An aspartate flanked by two lysines and an arginine marked the binding site on this target, a DUF1367 family protein from Pseudomonadota. Beside that charged patch lay a cluster of phenylalanines. The structures and outcomes described here all came from computation, and none was measured in an experiment.

Target sequence: MQFDLVKHPGGVFALADDIDLPRINRFKTGLTYTAEIKLSRHPIFHQKMFVFFKFCFSYWAAERLGLDCMDEKSQFDRFRKDLTILAGFYEQTMRLDGTIRTEAKSLSFASMEQEEFESCYSAMINAAIKHVFANTKDQSILNRLQAFF

Starting design, a 63-residue minibinder: MSEEMELLNFVEGQFSEEDQRVHADQIDRIRRKIRNGEATADEIDEDIWFLLEDVWFYEERNQ

Computed backbone of the complex, before any changes:
């Protein structure tokens, strides 16, 4: 039996949705229960992708001598979006002058099944190998990139 | 609960108590946008990315 939970301040877990209230009534107040709590699949995917982007950015930035970036956050944000575009997740619109604007898609993990998420991170890893790690054959780097997911 | 609210709660729960305190106003603004329907899902996702980045670079500067 599974329930979606939200952690509140003070170490309290509560139902994420009140539609599950009738199902939880099978448990008696005051009794001790053992539960296995797993992160929701969607927040886990988001967190894995963020840690992956941090690793790739730190590697990329380490070789940029004399980078006069007044805002490292803005540099990371552009790096994240550029890698997303290079992985094939982009939208195109036309500017008033007829040139094409390419922008990174927002990666919504909310609706992704496991197979869809695997396709997404595989595309991201391939883009990183090509554009950040210069098509490296270093198995240590390749294994590290796979391990984020 | 919306998937955006679920994500915000998860992300907030990973922050230290200091990070939650320092960024409380930003977190509260995002939460209000979700509750009030004032932003699209894409806009909220981007706000959450910016929050994660703000917290990360705050931690980097204050190590």
């Amino acid at each position: 039996m599974q329930f979606d939970l939200v952690k509140h301040p003070g170490g309290v877990f509560a139902l994420a949705d009140d539609i599950d209230l009738p199902r939880i009534n099978r448990f008696k107040t005051g009794l001790t229960y053992t539960a296995e709590i797993k992160l929701s699949r969607h927040p886990i995917f988001h967190q894995k992708m963020f840690v992956f982007f941090k690793f790739c950015f730190s590697y990329w930035a380490a070789e940029r001598l004399g980078l006069d970036c007044m805002d490292e956050k803005s540099q990371f944000d552009r790096f994240r979006k550029d890698l997303t575009i290079l992985a094939g997740f982009y939208e195109q619109t036309m500017r008033l002058d007829g040139t094409i604007r390419t922008e990174a898609k927002s990666l919504s993990f909310a609706s992704m099944e496991q197979e869809e998420f695997e396709s997404c991170y595989s595309a991201m890893i391939n883009a990183a190998i090509k554009h950040v790690f210069a098509n490296t054959k270093d198995q240590s780097i390749l294994n590290r990139l796979q391990a984020f997911f | 609960m919306s998937e955006e609210m679920e994500l915000l709660n998860f992300v907030e729960g990973q922050f230290s108590e200091e990070d939650q305190r320092v960024h409380a106003d930003q977190i509260d603004r995002i939460r209000r946008k979700i509750r009030n329907g004032e932003a699209t899902a894409d806009e909220i996702d981007e706000d959450i990315w910016f929050l994660l980045e703000d917290v990360w670079f705050y931690e980097e500067r204050n190590q």

The binder's third helix made most of the contacts, laying W49, W56 and F57 against the target's phenylalanines while E46, E53 and D54 faced the charged patch around target D77. Its first helix added L7 and F10 beside target P43. Each variant was made from the best design so far, the incumbent, and compared with it.

## Variant 1: E46N

E46N gave a far poorer predicted binder. Binder E46 had formed salt bridges with target R80 and K81, which a shorter, neutral asparagine cannot do. The variant had no reliable pose, so blaming the lost bridges is an inference from the old contacts.

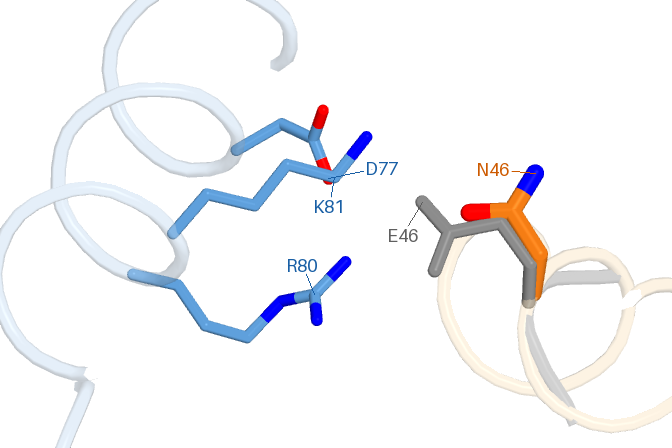
E46N laid onto the earlier pose, with the old side chain in gray, the new one in orange and target D77, R80 and K81 in blue. Dashes in these pictures mark polar contacts in a single prediction; the text goes by what most predictions agree on, which may be fewer bonds.

## Variant 2: D54N

With D54N, the design was again a far poorer predicted binder. Binder D54 had rested against target K73 and paired with its charge. Asparagine is nearly the same size, which points to the missing charge as the cause, although the variant could not be placed with confidence.

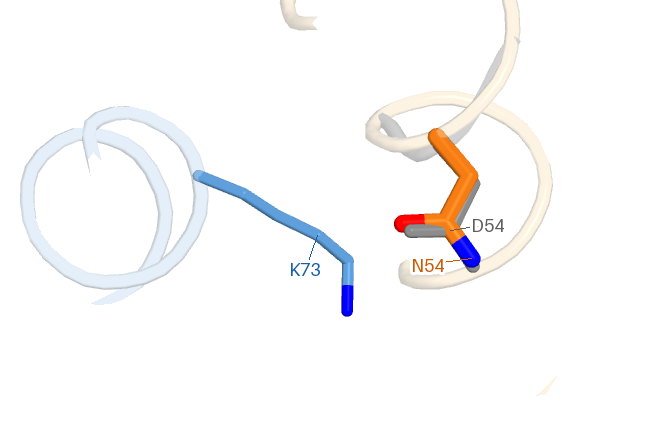
D54N overlaid on the earlier pose, beside target K73.

## Variant 3: E46R and F50Y

Combining E46R with F50Y produced a much poorer predicted binder, with no dependable pose. An arginine at binder position 46 would probably be repelled by target R80 and K81. However, binder F50, which had touched target D77, gained a hydroxyl at the same time, and the two effects could not be separated.

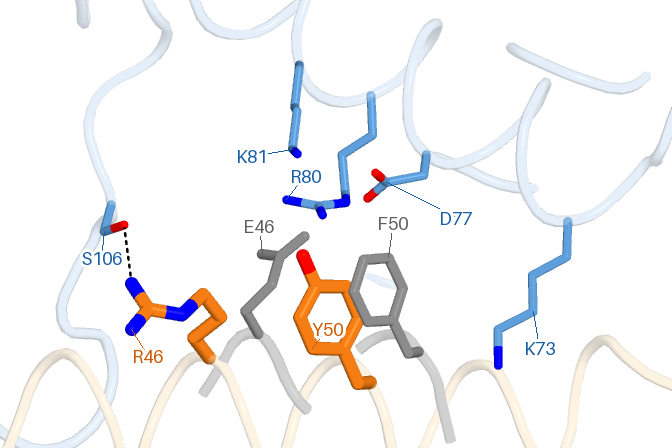
E46R and F50Y with target K73, D77, R80, K81 and S106.

## Variant 4: L7E

L7E made a far poorer predicted binder. The leucine, on the binder's first helix, had nestled against target P43 and H46. No convincing complex emerged with glutamate, plausibly because a carboxylate is costly to strip of water and gains little from a proline ring.

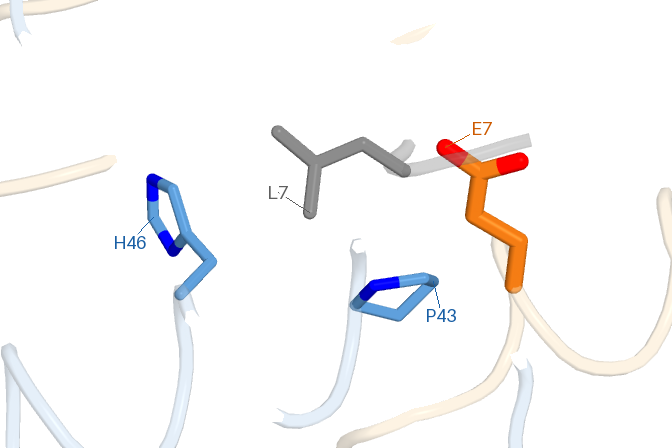
L7E laid onto the earlier pose, with target P43 and H46.

## Variant 5: M1I

The M1I variant was also a far poorer predicted binder, and its placement was uncertain. Binder M1, in the loop at the start of the chain, had only grazed target D17. The contacts did not explain so large a drop.

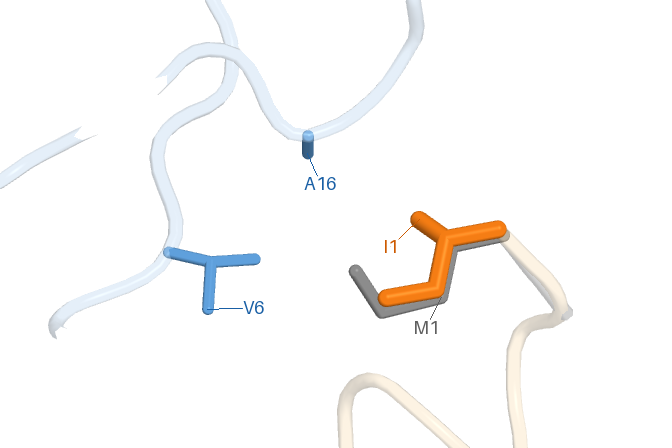
M1I superimposed on the earlier pose, with target V6 and A16.

## Variant 6: W56Y

A much poorer predicted binder resulted from W56Y. Binder W56 had spanned target F50, K54 and F76. Tyrosine is aromatic too, but its smaller ring may have covered too little of this broad surface. The variant found no clear pose, and the starting design remained the incumbent.

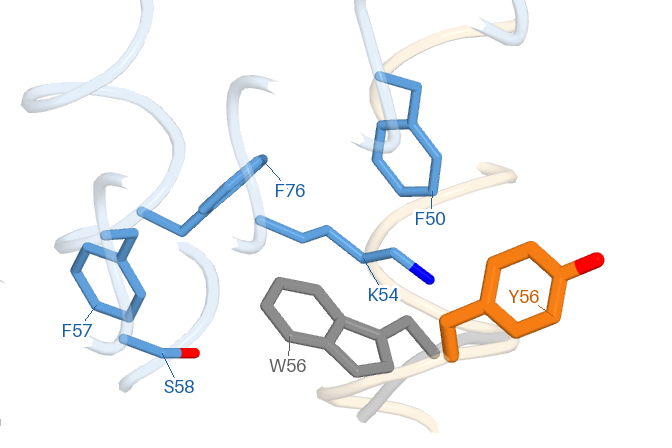
W56Y laid onto the earlier pose, with target F50, K54, F57, S58 and F76.

## Variant 7: E53R

E53R gave a better predicted binder and became the incumbent. Binder E53 had formed a salt bridge with target R80, but at the price of sitting close to the negative D77. Arginine kept the packing against target K73, F76 and D77 and bridged to D77 instead.

Nearby, binder E46 no longer crowded target D77 and binder W56 reached target F57, while binder D54 stopped packing against target K73. The likely lesson is that a side chain has to suit its immediate neighbour, even when the wider patch carries the opposite charge.

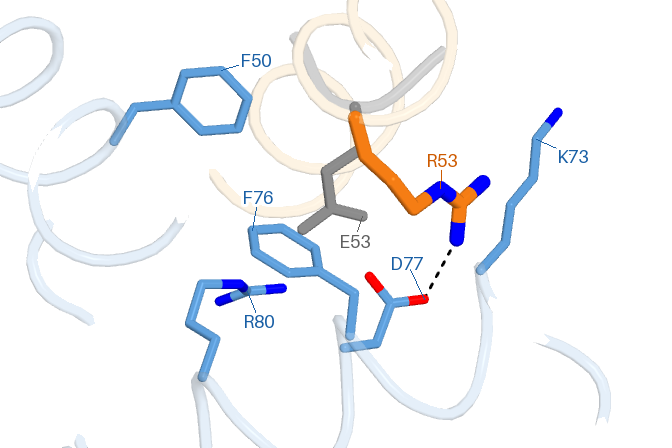
E53R with target F50, K73, F76, D77 and R80.

## Variant 8: D42N

Adding D42N to the new incumbent left a far poorer predicted binder with no trustworthy pose. In the incumbent, binder D42 on the third helix had hydrogen-bonded to target S106, S108 and S111. A carboxylate accepts hydrogen bonds strongly through both oxygens, so the amide was probably a weaker match for these serines.

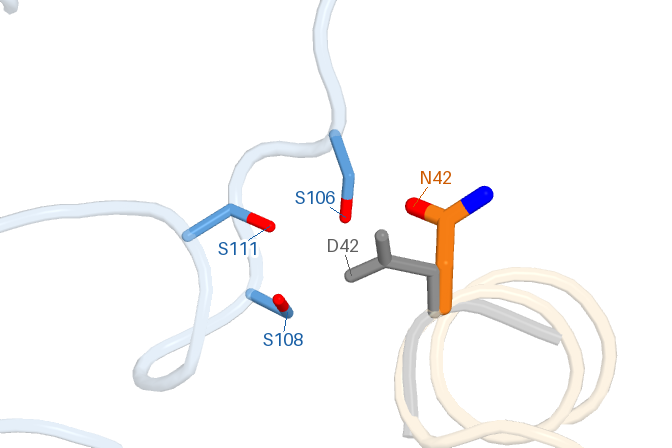
D42N overlaid on the earlier pose, with target S106, S108 and S111.

## Variant 9: F57N

F57N yielded a much poorer predicted binder. Binder F57 had lain against target E72, K73 and F76, where a ring can cover both another aromatic and the carbon stems of charged residues. A small polar asparagine presumably could not, though there was no reliable pose to confirm this.

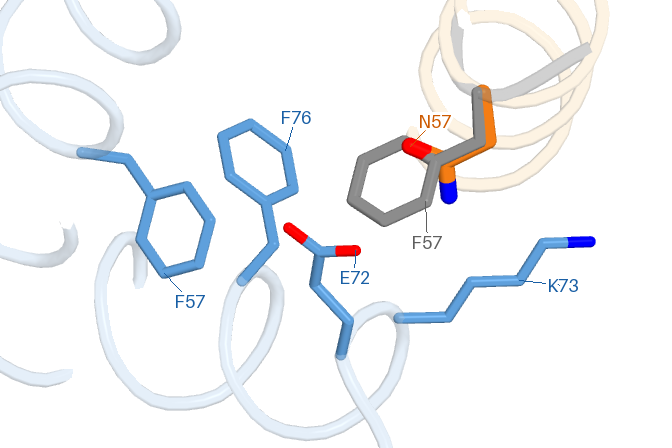
Binder F57N laid onto the earlier pose, with the target's F57, E72, K73 and F76.

## Variant 10: Q20R and R53I

Together, Q20R and R53I made a far poorer predicted binder. Position 20, on the binder's second helix, had no consistent contact with the target before or after. Binder I53 still touched target K73, F76 and D77, but the salt bridge was gone. Binder E46 again sat near target D77, and binder W56 lost target F57. These changes made R53I the likelier cause, although it was not tested alone.

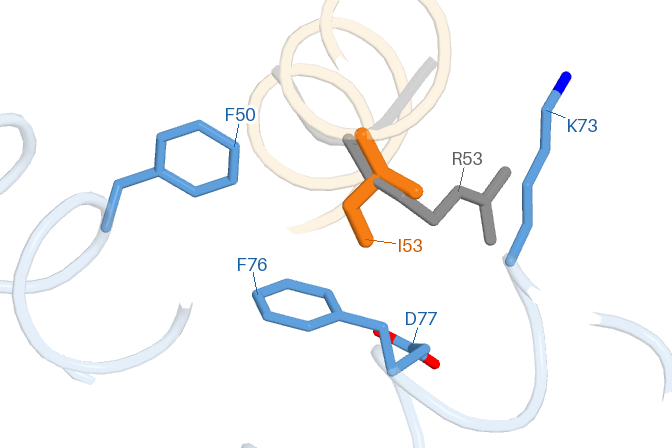
R53I with target F50, K73, F76 and D77.

## Variant 11: L52Q

The L52Q variant was a better predicted binder and took over as the incumbent, with R53 retained. Binder L52 had simply leaned on target F50. Glutamine preserved that contact and added hydrogen bonds to target H46 and Q47, while binder D45 lost its hydrogen bond to H46. This spot bordered both aromatic and polar target residues, which probably suited a carbon stem ending in an amide.

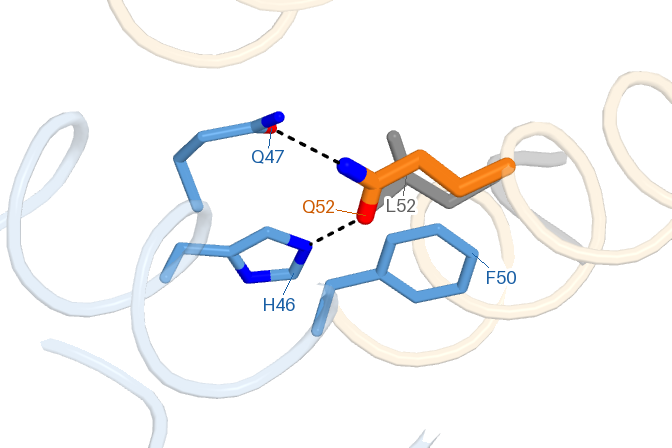
L52Q with target H46, Q47 and F50.

## Variant 12: E3L

E3L turned the incumbent into a far poorer predicted binder. Binder E3, early in the first helix, had been in contact with target F109. Leucine might seem a natural partner for that ring, yet the variant could not be positioned reliably. The contact offered no explanation, though this position may prefer a polar side chain.

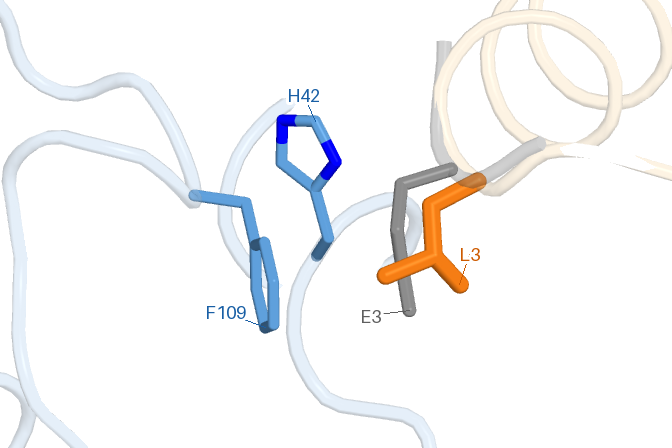
E3L superimposed on the earlier pose, with target H42 and F109.

## Variant 13: F50D and R53I

Pairing F50D with R53I gave a much poorer predicted binder. At binder position 50, a ring resting on target D77 became a negative charge beside it. Binder I53 kept target K73 and F76 but lost both packing and salt bridge with D77, and binder E46 also came close to that aspartate. Replacing its positive partner with acidic neighbours probably hurt, but neither edit's share could be isolated.

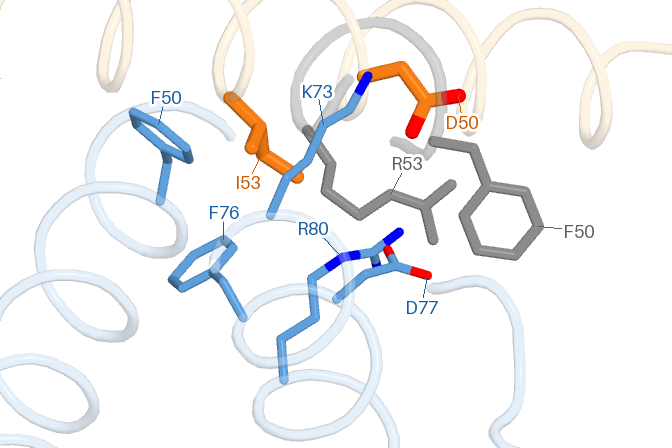
F50D and R53I with the target's F50, K73, F76, D77 and R80.

## Variant 14: L7F and F10D

The variant carrying L7F and F10D was a far poorer predicted binder and lacked a credible pose. Binder L7 had fitted against target H42, P43 and H46, and binder F10 against P43 and Q47. Extra bulk at position 7, a charge in place of the ring at position 10, or both could have disrupted this patch.

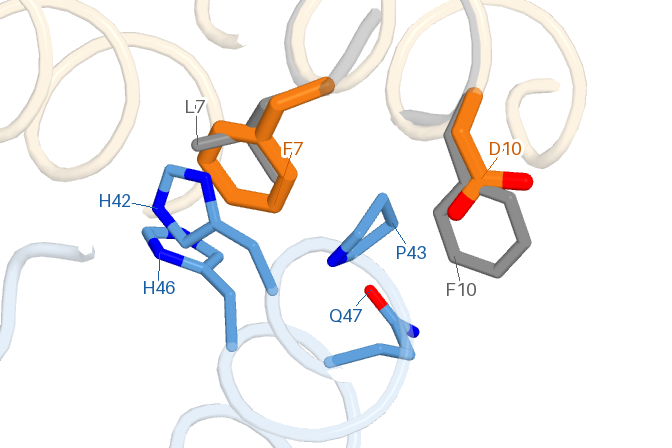
L7F and F10D laid onto the earlier pose, with target H42, P43, H46 and Q47.

## Variant 15: R53E

Restoring the original glutamate with R53E made a poorer predicted binder, so R53 stayed. Binder E53 recovered its salt bridge to target R80 but gave up the one to D77, and both it and binder E46 lay near that aspartate. This reversal supported the earlier reading of the charges, now with binder Q52 present.

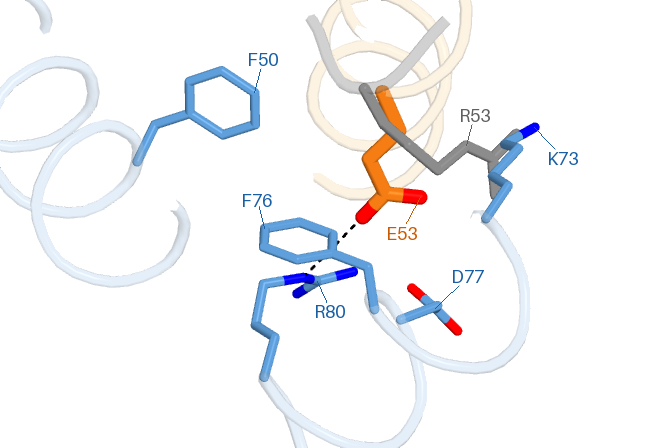
R53E with target F50, K73, F76, D77 and R80.

## Variant 16: E3Q and F50K

E3Q with F50K produced a better predicted binder, and both edits were kept. Binder Q3 sat against target A110, where E3 had touched F109. Binder K50 only brushed target D77, so no new salt bridge accounted for the gain.

Elsewhere, binder F10 picked up target I44 and binder D54 packed against target K73 again, but binder W56 lost target F50 and binder E46 returned near target D77. Making the binder less negative may have helped, but the mixed contacts singled out neither edit.

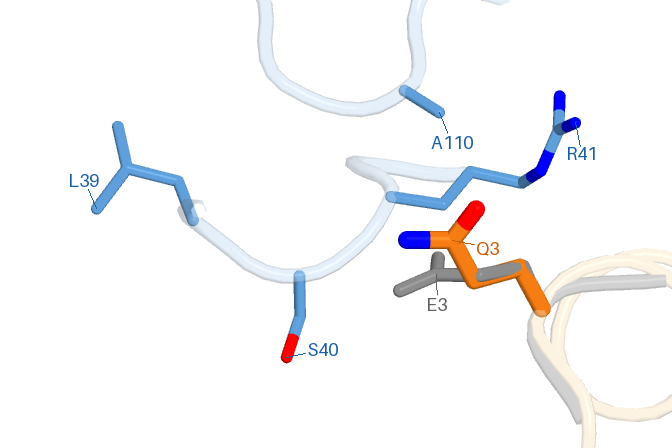
E3Q with the old binder laid onto the new pose, showing target L39, S40, R41 and A110.

## The resulting design

The best design overall carried E3Q, F50K, L52Q and E53R. It was a far better predicted binder than the start, with a confidently modelled interface.

Final sequence: MSQEMELLNFVEGQFSEEDQRVHADQIDRIRRKIRNGEATADEIDEDIWKLQRDVWFYEERNQ

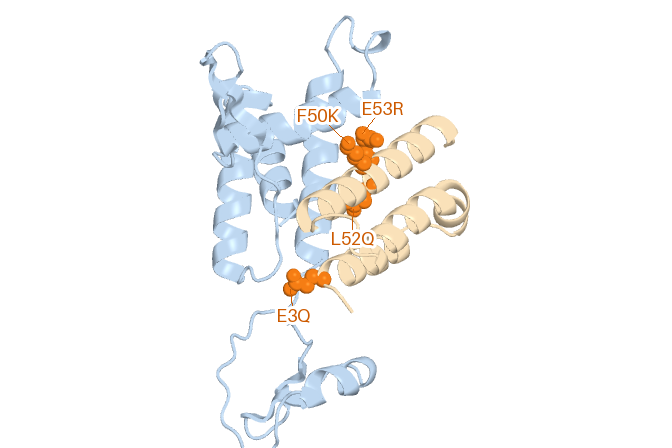
The whole final complex, with the target in pale blue, the binder in pale orange and the side chains that differ from the start as orange spheres.

## What this target wants

The predictions favored a third helix with large aromatics at binder positions 56 and 57, where smaller, more polar replacements fared badly. Binder W49 contacted target H46, M49, F50, F53 and R80, though it was never edited. On the first helix, they favored keeping nonpolar L7 and F10 against target P43, with F10 tested only in a pair, and a polar residue at position 3.

Around that core, they favored matching each polar partner individually: binder D42 for target S106, E46 for R80 and K81, Q52 for H46 and Q47, R53 for D77, and D54 for K73. They argued against swapping the acids at binder positions 42, 46 and 54 for asparagine, putting charge into the contact with target P43, or placing further acids beside target D77.